Client: The target is the bacterial crossover junction endodeoxyribonuclease RuvC: MQMSKSAVTILGIDPGIASTGYGVVKKVGKTVMCVEYGVITTKPVESVPRRLKKIFSGVNRLIRAYHPQVAAVEQIFFAKNVKTAFAVGQARGVILLALGSTIKTIAEYSPLQVKQTMVGYGKADKRQVQKMVRLHLSMKELPTPDDAADALAVALCWAFDTQQHL

The starting minibinder is: QDEDFRAVVFFDENGKAIRAATIMLDDDPDVEIESGGGRLMTLEEAAKLIENYKYEEVDNPDEAFIKFYENQ

The predicted pose of the binder on its target:
Amino acid sequence: MQMSKSAVTILGIDPGIASTGYGVVKKVGKTVMCVEYGVITTKPVESVPRRLKKIFSGVNRLIRAYHPQVAAVEQIFFAKNVKTAFAVGQARGVILLALGSTIKTIAEYSPLQVKQTMVGYGKADKRQVQKMVRLHLSMKELPTPDDAADALAVALCWAFDTQQHL
Amino acid sequence: QDEDFRAVVFFDENGKAIRAATIMLDDDPDVEIESGGGRLMTLEEAAKLIENYKYEEVDNPDEAFIKFYENQ
């Protein structure tokens, strides 16, 4: 039995309190295309509750704009700074809340998995990952900023995952 | 169609599609989204393109995306 092909819109997220990267990728069969990418920003002068509300609202805005069937979110791996890990965890919590309110398929990928998928080994640097994102999506320029490029890479992890299904 | 968004394809003078845009008719000042690809845009940003390029409104961003790729 041959499975019917369909277009899948994937929202990739690279969580962060000051800057949350997002990437919107459309997959049709084996073809992947970049729909959009960018960042949701907050300022350190703002209270943490307000910053978290901005992240939550921004993710919901992207969901309403693009109606993704799939979300792919980068896992927290290892943090050397406890305050940084805590802040990313708070941002990740509100992101997952927003995604989970409407999207049934939410996948998570470690930084190691992203590097392995994009470059072919887990010790790749960020520049190598970004070049492969540009290549796979046939982009004219390297995507910027880094957080947006990373979010596109996370979305591509789902797109290339041979075990994914809706 | 979501009332907070419009989907548009812009064309150059030769009829080649140059951009599939999703226009935010934004009424929430707390939403700070920056677009790296220039396809998700504010109404102010879209107005500049509308004044300078032929365009076609479509029902949703997926249709804009498809039309863009079909007309390059």
């Amino acid at each position: 039995m041959q499975m019917s092909k369909s277009a899948v819109t994937i929202l990739g997220i690279d969580p962060g309190i000051a800057s949350t990267g997002y990437g919107v990728v459309k997959k049709v069969g084996k073809t992947v295309m970049c729909v959009e990418y960018g960042v949701i920003t907050t300022k350190p002068v703002e209270s943490v509750p307000r910053r978290l509300k901005k992240i939550f609202s921004g993710v919901n805005r992207l969901i309403r704009a693009y109606h993704p069937q799939v979300a792919a979110v980068e896992q927290i791996f290892f943090a050397k700074n406890v305050k940084t890990a805590f802040a990313v965890g708070q941002a990740r919590g509100v992101i997952l809340l927003a995604l989970g309110s409407t999207i049934k398929t939410i996948a998570e990928y470690s930084p190691l998995q992203v590097k392995q998928t994009m470059v072919g080994y887990g010790k790749a640097d960020k520049r190598q990952v970004q070049k492969m994102v540009r290549l796979h999506l046939s982009m004219k320029e390297l995507p910027t900023p880094d957080d947006a490029a990373d979010a596109l890479a996370v979305a591509l992890c789902w797109a290339f995952d041979t075990q994914q299904h809706l | 169609q979501d009332e907070d968004f419009r989907a548009v394809v812009f064309f150059d003078e030769n009829g080649k599609a140059i951009r599939a845009a999703t226009i935010m008719l934004d009424d929430d000042p707390d939403v700070e989204i920056e677009s790296g690809g220039g396809r998700l845009m504010t109404l102010e940003e879209a107005a500049k393109l509308i004044e300078n390029y032929k365009y076609e409104e479509v029902d949703n961003p997926d249709e804009a995306f498809i039309k863009f790729y079909e007309n390059q």

Consultant: All the structures and binding effects here are computed, and none is measured.

Client: Before I put Phe5His on the order sheet, does it hurt binding?

Consultant: Yes, predicted binding suffers. The binder's Phe5, on its first strand, rests against the target's helical Arg61, Arg64 and Ala65. Histidine loses Arg61, probably because a smaller, more polar ring covers that surface less well.

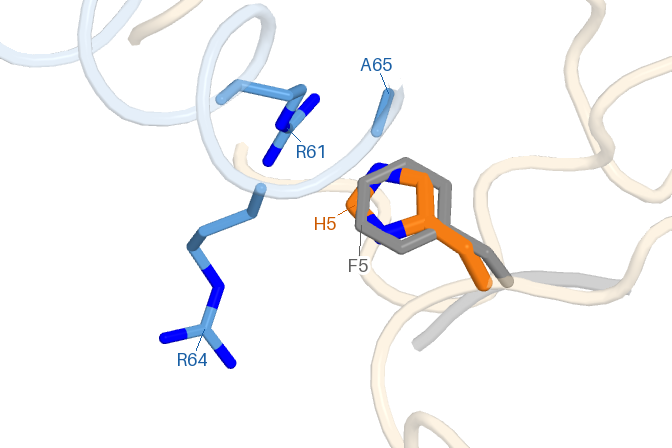
Phe5His beside target Arg61, Arg64 and Ala65, with the old side chain gray, the new one orange and target residues blue. The close-ups each come from a single predicted structure, whose polar contacts are dashed; the text goes by what most predictions agree on, which may be fewer bonds.

Client: Would the binder do better or worse after Asp2Glu+Asp30Arg+Glu34Asp+Pro61Leu?

Consultant: Far worse, with no reliable bound arrangement predicted. The binder's loop residue Asp30 forms salt bridges with target Arg50 and Lys53, so arginine there could be repelled, but this round cannot single out a cause.

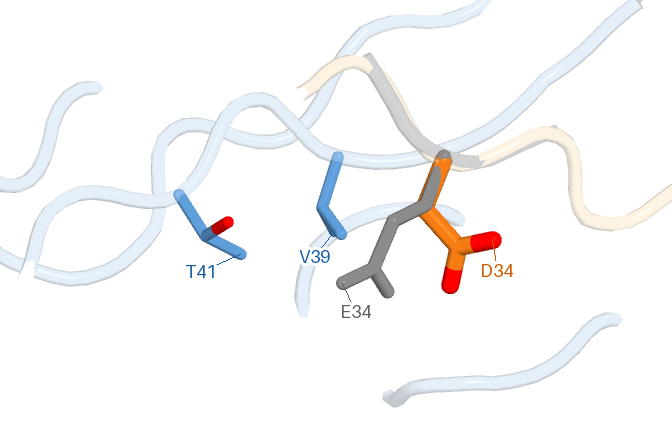
Glu34Asp with target Val39 and Thr41.

Client: Say whether Glu3Pro+Glu32Asp+Gly36Asn+Tyr69Leu hurts or helps.

Consultant: It hurts badly in the prediction, leaving the binder's placement uncertain. Binder Glu32 and Gly36 normally make backbone hydrogen bonds to target Thr41 and Tyr37, and binder Tyr69 lies against target Met33. Disturbing any of these might contribute.

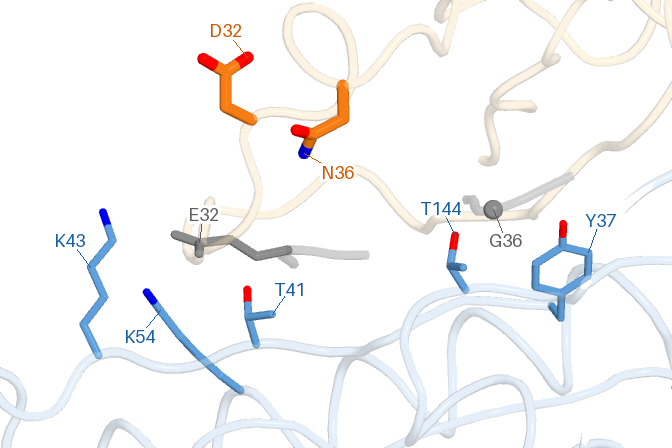
Glu32Asp+Gly36Asn laid onto the earlier design's pose, with target Tyr37, Thr41 and Lys54.

Client: Before I order Asp30Glu+Glu34Lys+Leu40Phe+Tyr69Phe, does it hurt?

Consultant: Yes, modelled binding weakens. Binder Glu30 keeps the salt bridge to target Lys53 but loses Arg50, and binder Phe69 lets go of target Met33. Meanwhile, Lys34 reaches the target's Thr41, and Phe40 its Leu62, Ala65 and Tyr66. The losses may outweigh the gains, though the mutations cannot be judged separately here.

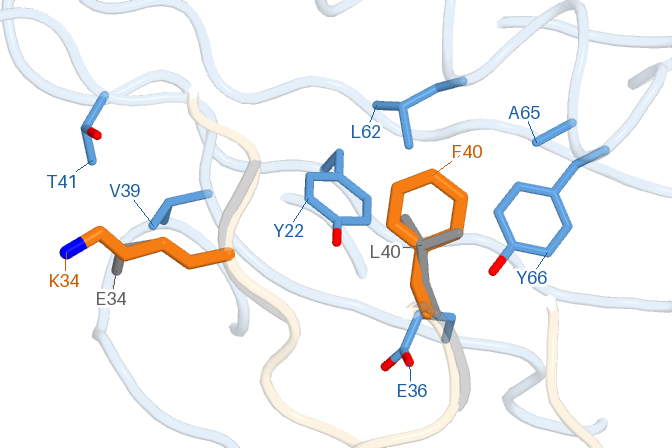
Glu34Lys+Leu40Phe with target Val39, Thr41, Leu62, Ala65 and Tyr66.

Client: Is binding better or worse after Asp30Ser+Ser35Gly+Gly37Trp+Leu40Met?

Consultant: Much worse, by prediction, and no dependable complex emerges. Binder Ser35, Gly37 and Leu40 all hydrogen-bond to target Glu36. A bulky tryptophan could distort that turn, while Ser30 gives up a charge, but neither explanation is isolated.

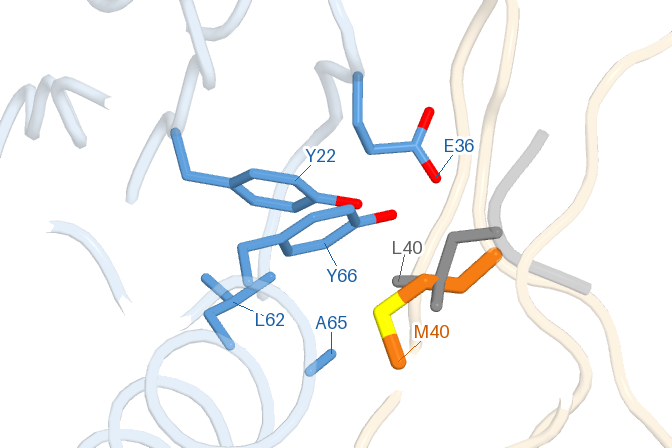
Leu40Met with target Glu36, Leu62, Ala65 and Tyr66.

Client: Does Phe65Ser hurt or help?

Consultant: It hurts predicted binding severely. From the binder's second helix, Phe65 covers target Lys26, Met33 and Val35. Serine only grazes the target's Cys34 and Val35, which suggests this patch needs a large hydrophobic side chain.

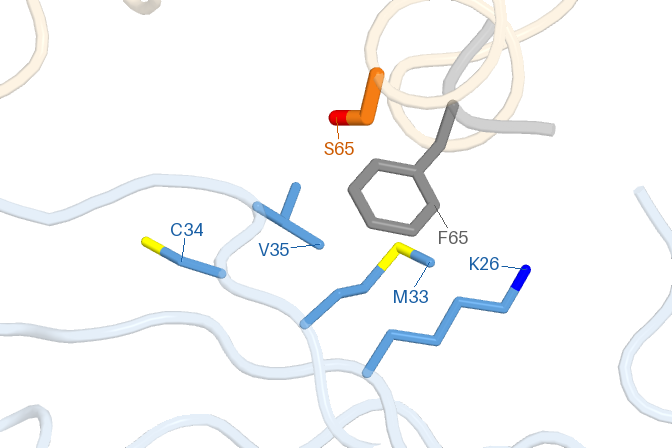
Phe65Ser with target Lys26, Met33, Cys34 and Val35.

Client: Before Asp4Ser goes on the sheet, does it cost any binding?

Consultant: No, it is expected to be essentially neutral. The binder's loop residue trades a salt bridge with target Arg64 for a hydrogen bond. Binder Asp2 picks up the salt bridge, perhaps compensating.

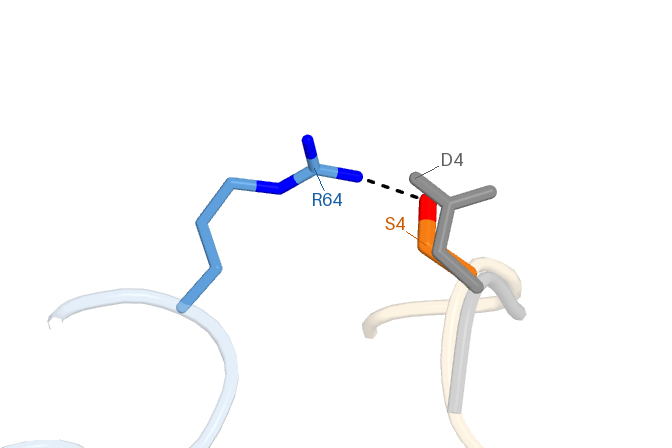
Asp4Ser with target Arg64.

Client: Better or worse after Asp2Tyr?

Consultant: Neither, it should be similar in the model. Near the binder's N terminus, neither the aspartate nor the tyrosine holds a lasting target contact, so the ring apparently adds little.

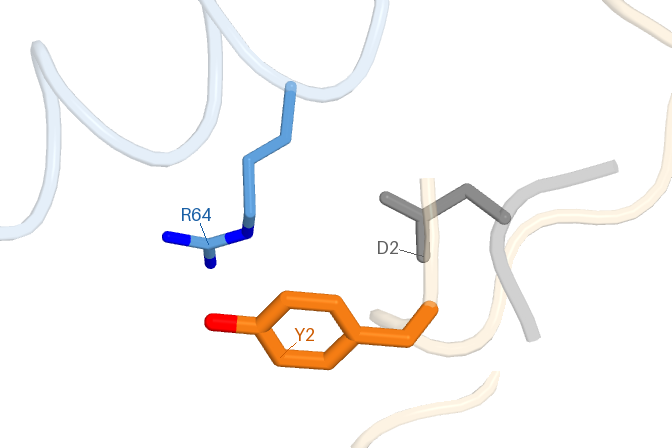
Asp2Tyr with target Arg64.

Client: Say whether Gly36Lys hurts or helps.

Consultant: Neither, as computed. This binder loop position keeps its backbone pairing with target Tyr37, and lysine adds contact with the target's Tyr37, Gly38 and Pro145. There is evidently room for a side chain, but the starting design remains the running best.

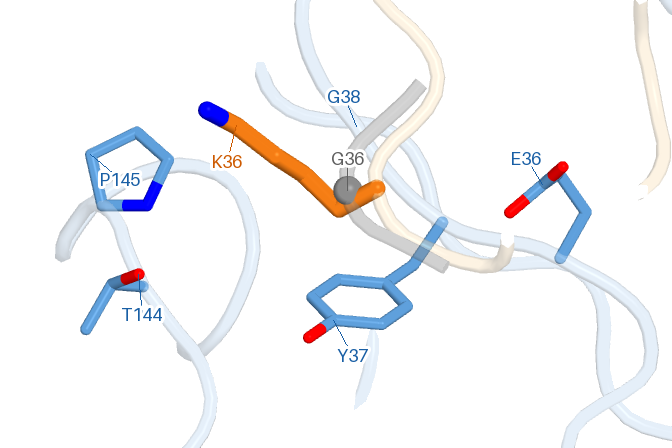
Gly36Lys with target Tyr37, Gly38 and Pro145.

Client: If I order Glu34Gln, does binding suffer?

Consultant: No, predicted binding hardly changes. On the binder's third strand, both residues pair with target Val39 through the backbone, lean against it, and make a backbone hydrogen bond to target Tyr22. The negative charge seems dispensable.

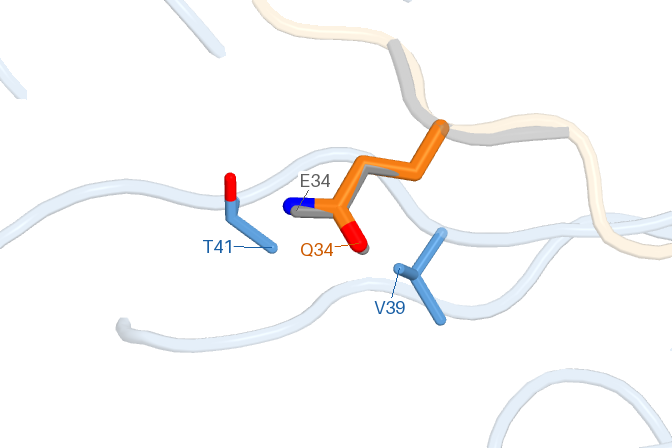
Glu34Gln with target Val39 and Thr41.

Client: Would it bind better or worse after Glu34Asp alone?

Consultant: Worse, the model suggests. The contacts with target Tyr22 and Val39 persist, so they don't explain it. Aspartate is shorter and generally less comfortable in a strand, which could weaken the pairing.

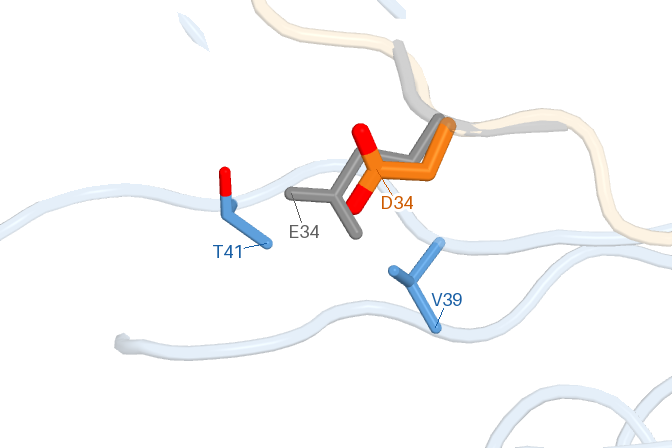
Glu34Asp with target Val39 and Thr41.

Client: Does Thr22Leu+Val31Glu+Gly36Trp+Gly37Val help or hurt?

Consultant: It hurts predicted binding greatly, despite new contacts. Binder Leu22 meets target Ala65 and Tyr66, binder Glu31 forms a salt bridge with target Arg61, and the binder's Trp36 and Val37 press on target Tyr37. However, binder Ile33 loses target Leu62. Replacing both glycines may strain the turn, though any of these mutations could be responsible.

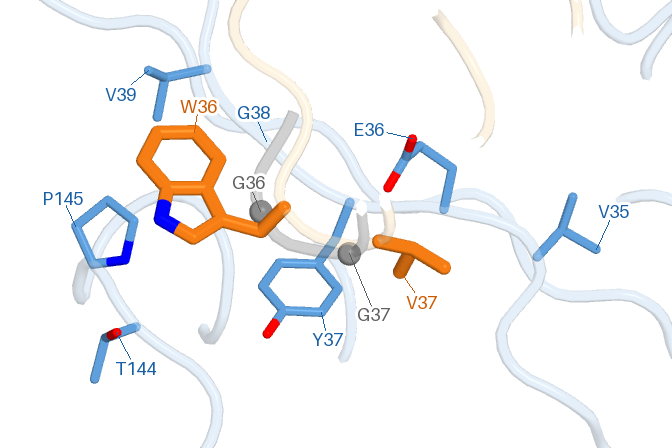
Gly36Trp+Gly37Val with target Glu36, Tyr37, Gly38 and Pro145.

Client: Before I order Glu34Lys by itself, does it hurt?

Consultant: No, it actually improves predicted binding and becomes the running best. Lysine keeps the backbone pairing with target Val39 and reaches target Thr41, though its hydrogen bond to target Tyr22 goes. Contacts elsewhere are both gained and lost, so the cause is unclear. With glutamine neutral and aspartate worse, a long, positive side chain may suit this spot.

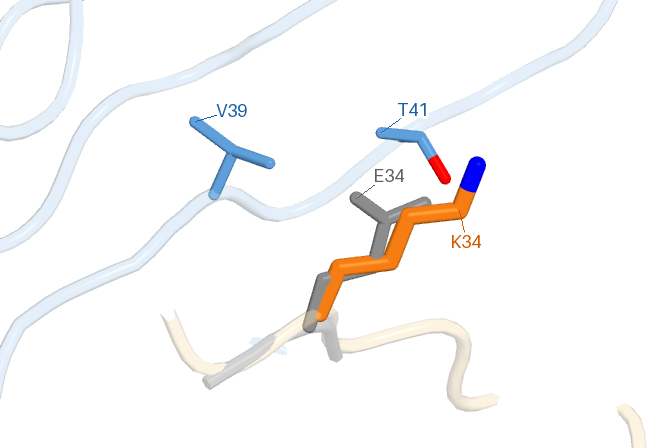
Glu34Lys with target Val39 and Thr41.

Client: With Lys34 carried forward, is it better or worse after Pro61Ser?

Consultant: Worse, according to the prediction. In the binder's second helix, serine keeps proline's contact with target Tyr66 and adds a hydrogen bond to the backbone of target Ala65. Farther away, binder Glu32 loses its salt bridge with target Lys54, which might account for the decline.

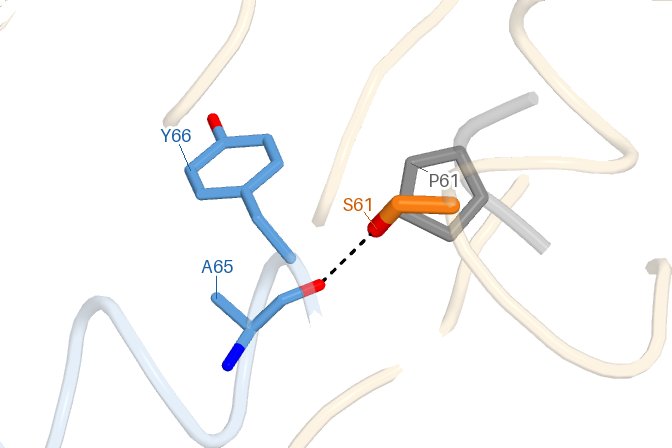
Pro61Ser with target Ala65 and Tyr66.

Client: Say whether Ala7Ser+Thr22Val+Glu32His+Gly36Tyr hurts or helps.

Consultant: It helps in the model, making this the running best. Binder Tyr36 keeps the backbone pairing and lays its ring against target Tyr37, Gly38 and Pro145. Binder Val22 settles against target Tyr66, which threonine only brushed. Binder His32 still pairs with target Thr41 and rests on target Lys54 in place of the salt bridge, while Ser7 makes no stable contact. Better nonpolar packing is a plausible reason, but the credit belongs to the set.

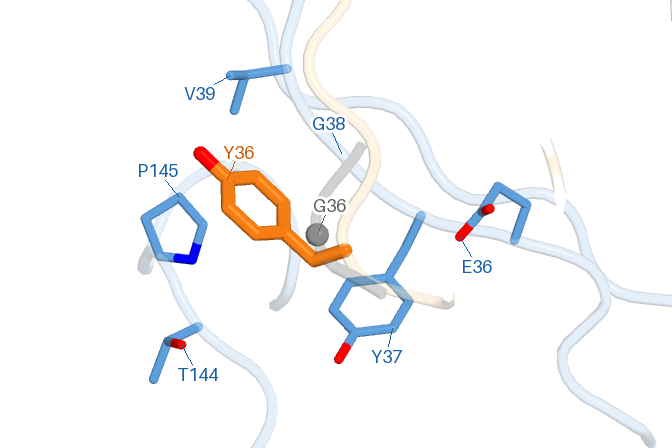
Gly36Tyr with target Tyr37, Gly38 and Pro145.

Client: If I add Leu40Phe to that design, does it hurt?

Consultant: Yes, computed binding drops. On the binder's fourth strand, Leu40 already touches target Glu36 and Tyr66. Phenylalanine adds the target's Leu62 and Ala65, so lost contact is not the explanation. The rigid ring may crowd the site.

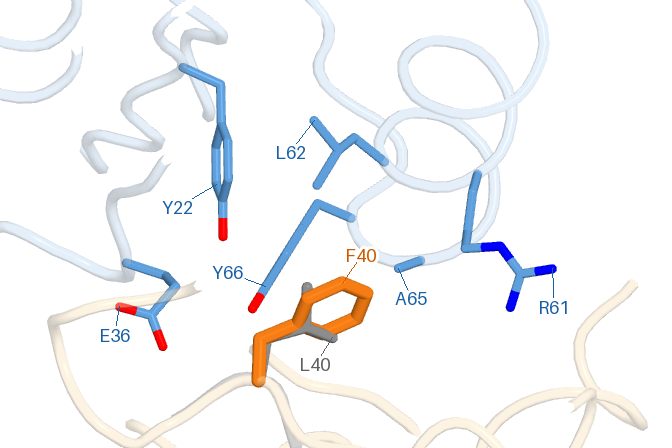
Leu40Phe with target Glu36, Leu62, Ala65 and Tyr66.

Client: Would the present running best do better or worse after Pro61Ser?

Consultant: Neither, predicted binding is about the same, so proline stays. Serine again touches target Tyr66 and hydrogen-bonds to target Ala65. This time the binder has no Glu32 salt bridge to lose, which may explain the different result.

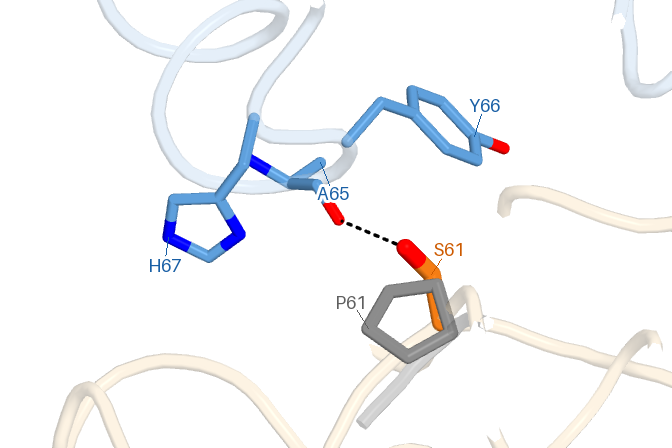
Pro61Ser with target Ala65, Tyr66 and His67.

Client: Does Tyr69Val hurt or help?

Consultant: It hurts modelled binding sharply. Tyr69, on the binder's second helix, lies against target Met33, and valine loses that contact. It is probably too short, and its branched shape also suits helices poorly.

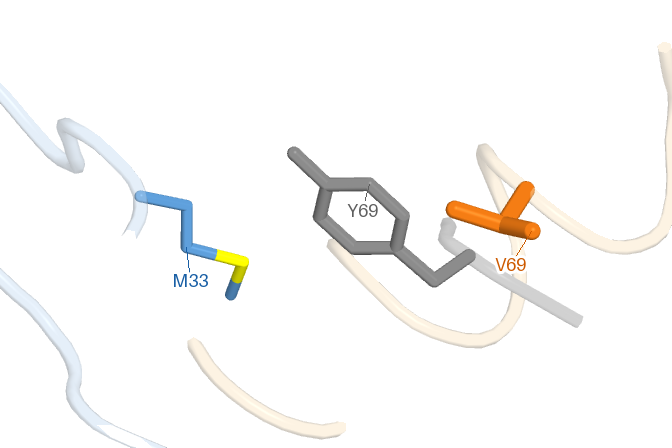
Tyr69Val with target Met33.

Client: Which design comes out best overall?

Consultant: The one carrying Ala7Ser+Thr22Val+Glu32His+Glu34Lys+Gly36Tyr, which is predicted to bind far better than the start, with a confidently modelled interface.

Its sequence is: QDEDFRSVVFFDENGKAIRAAVIMLDDDPDVHIKSYGGRLMTLEEAAKLIENYKYEEVDNPDEAFIKFYENQ

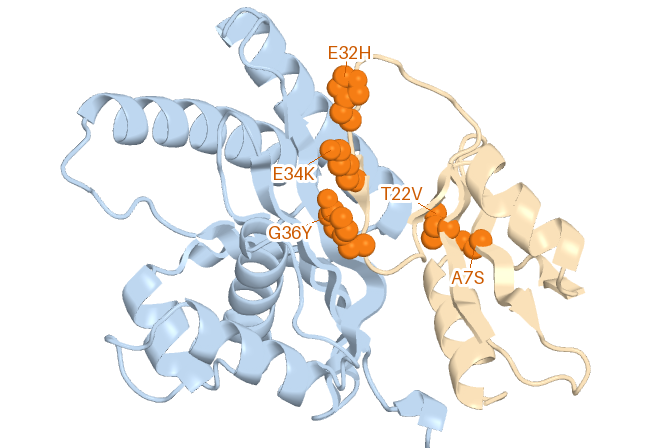
The whole final complex, with the target pale blue, the binder pale orange and side chains that differ from the start as orange spheres.

Client: So what does this target want from a binder?

Consultant: The predictions favor backbone pairing from binder positions 32, 34 and 36 to target Thr41, Val39 and Tyr37, with hydrophobic packing around it. The clearest needs are binder Phe65 and Tyr69 over the target's Met33 patch, and binder Phe5 against the target's helix. Binder Ile33 also nestles against target Tyr22, Gly58, Arg61 and Leu62, though it is never varied.

They prefer lysine at binder position 34 and leucine at 40, while Val22, His32 and Tyr36 are supported only as a group with Ser7. Acidic binder residues meet the target's Arg64, Arg61 and Lys26, although Asp4 is replaceable.

They argue against shrinking the aromatic anchors, against aspartate at binder position 34 and phenylalanine at 40, and, more tentatively, against replacing binder Gly37 in the turn beside target Glu36. Extra contacts alone do not reliably improve predicted binding.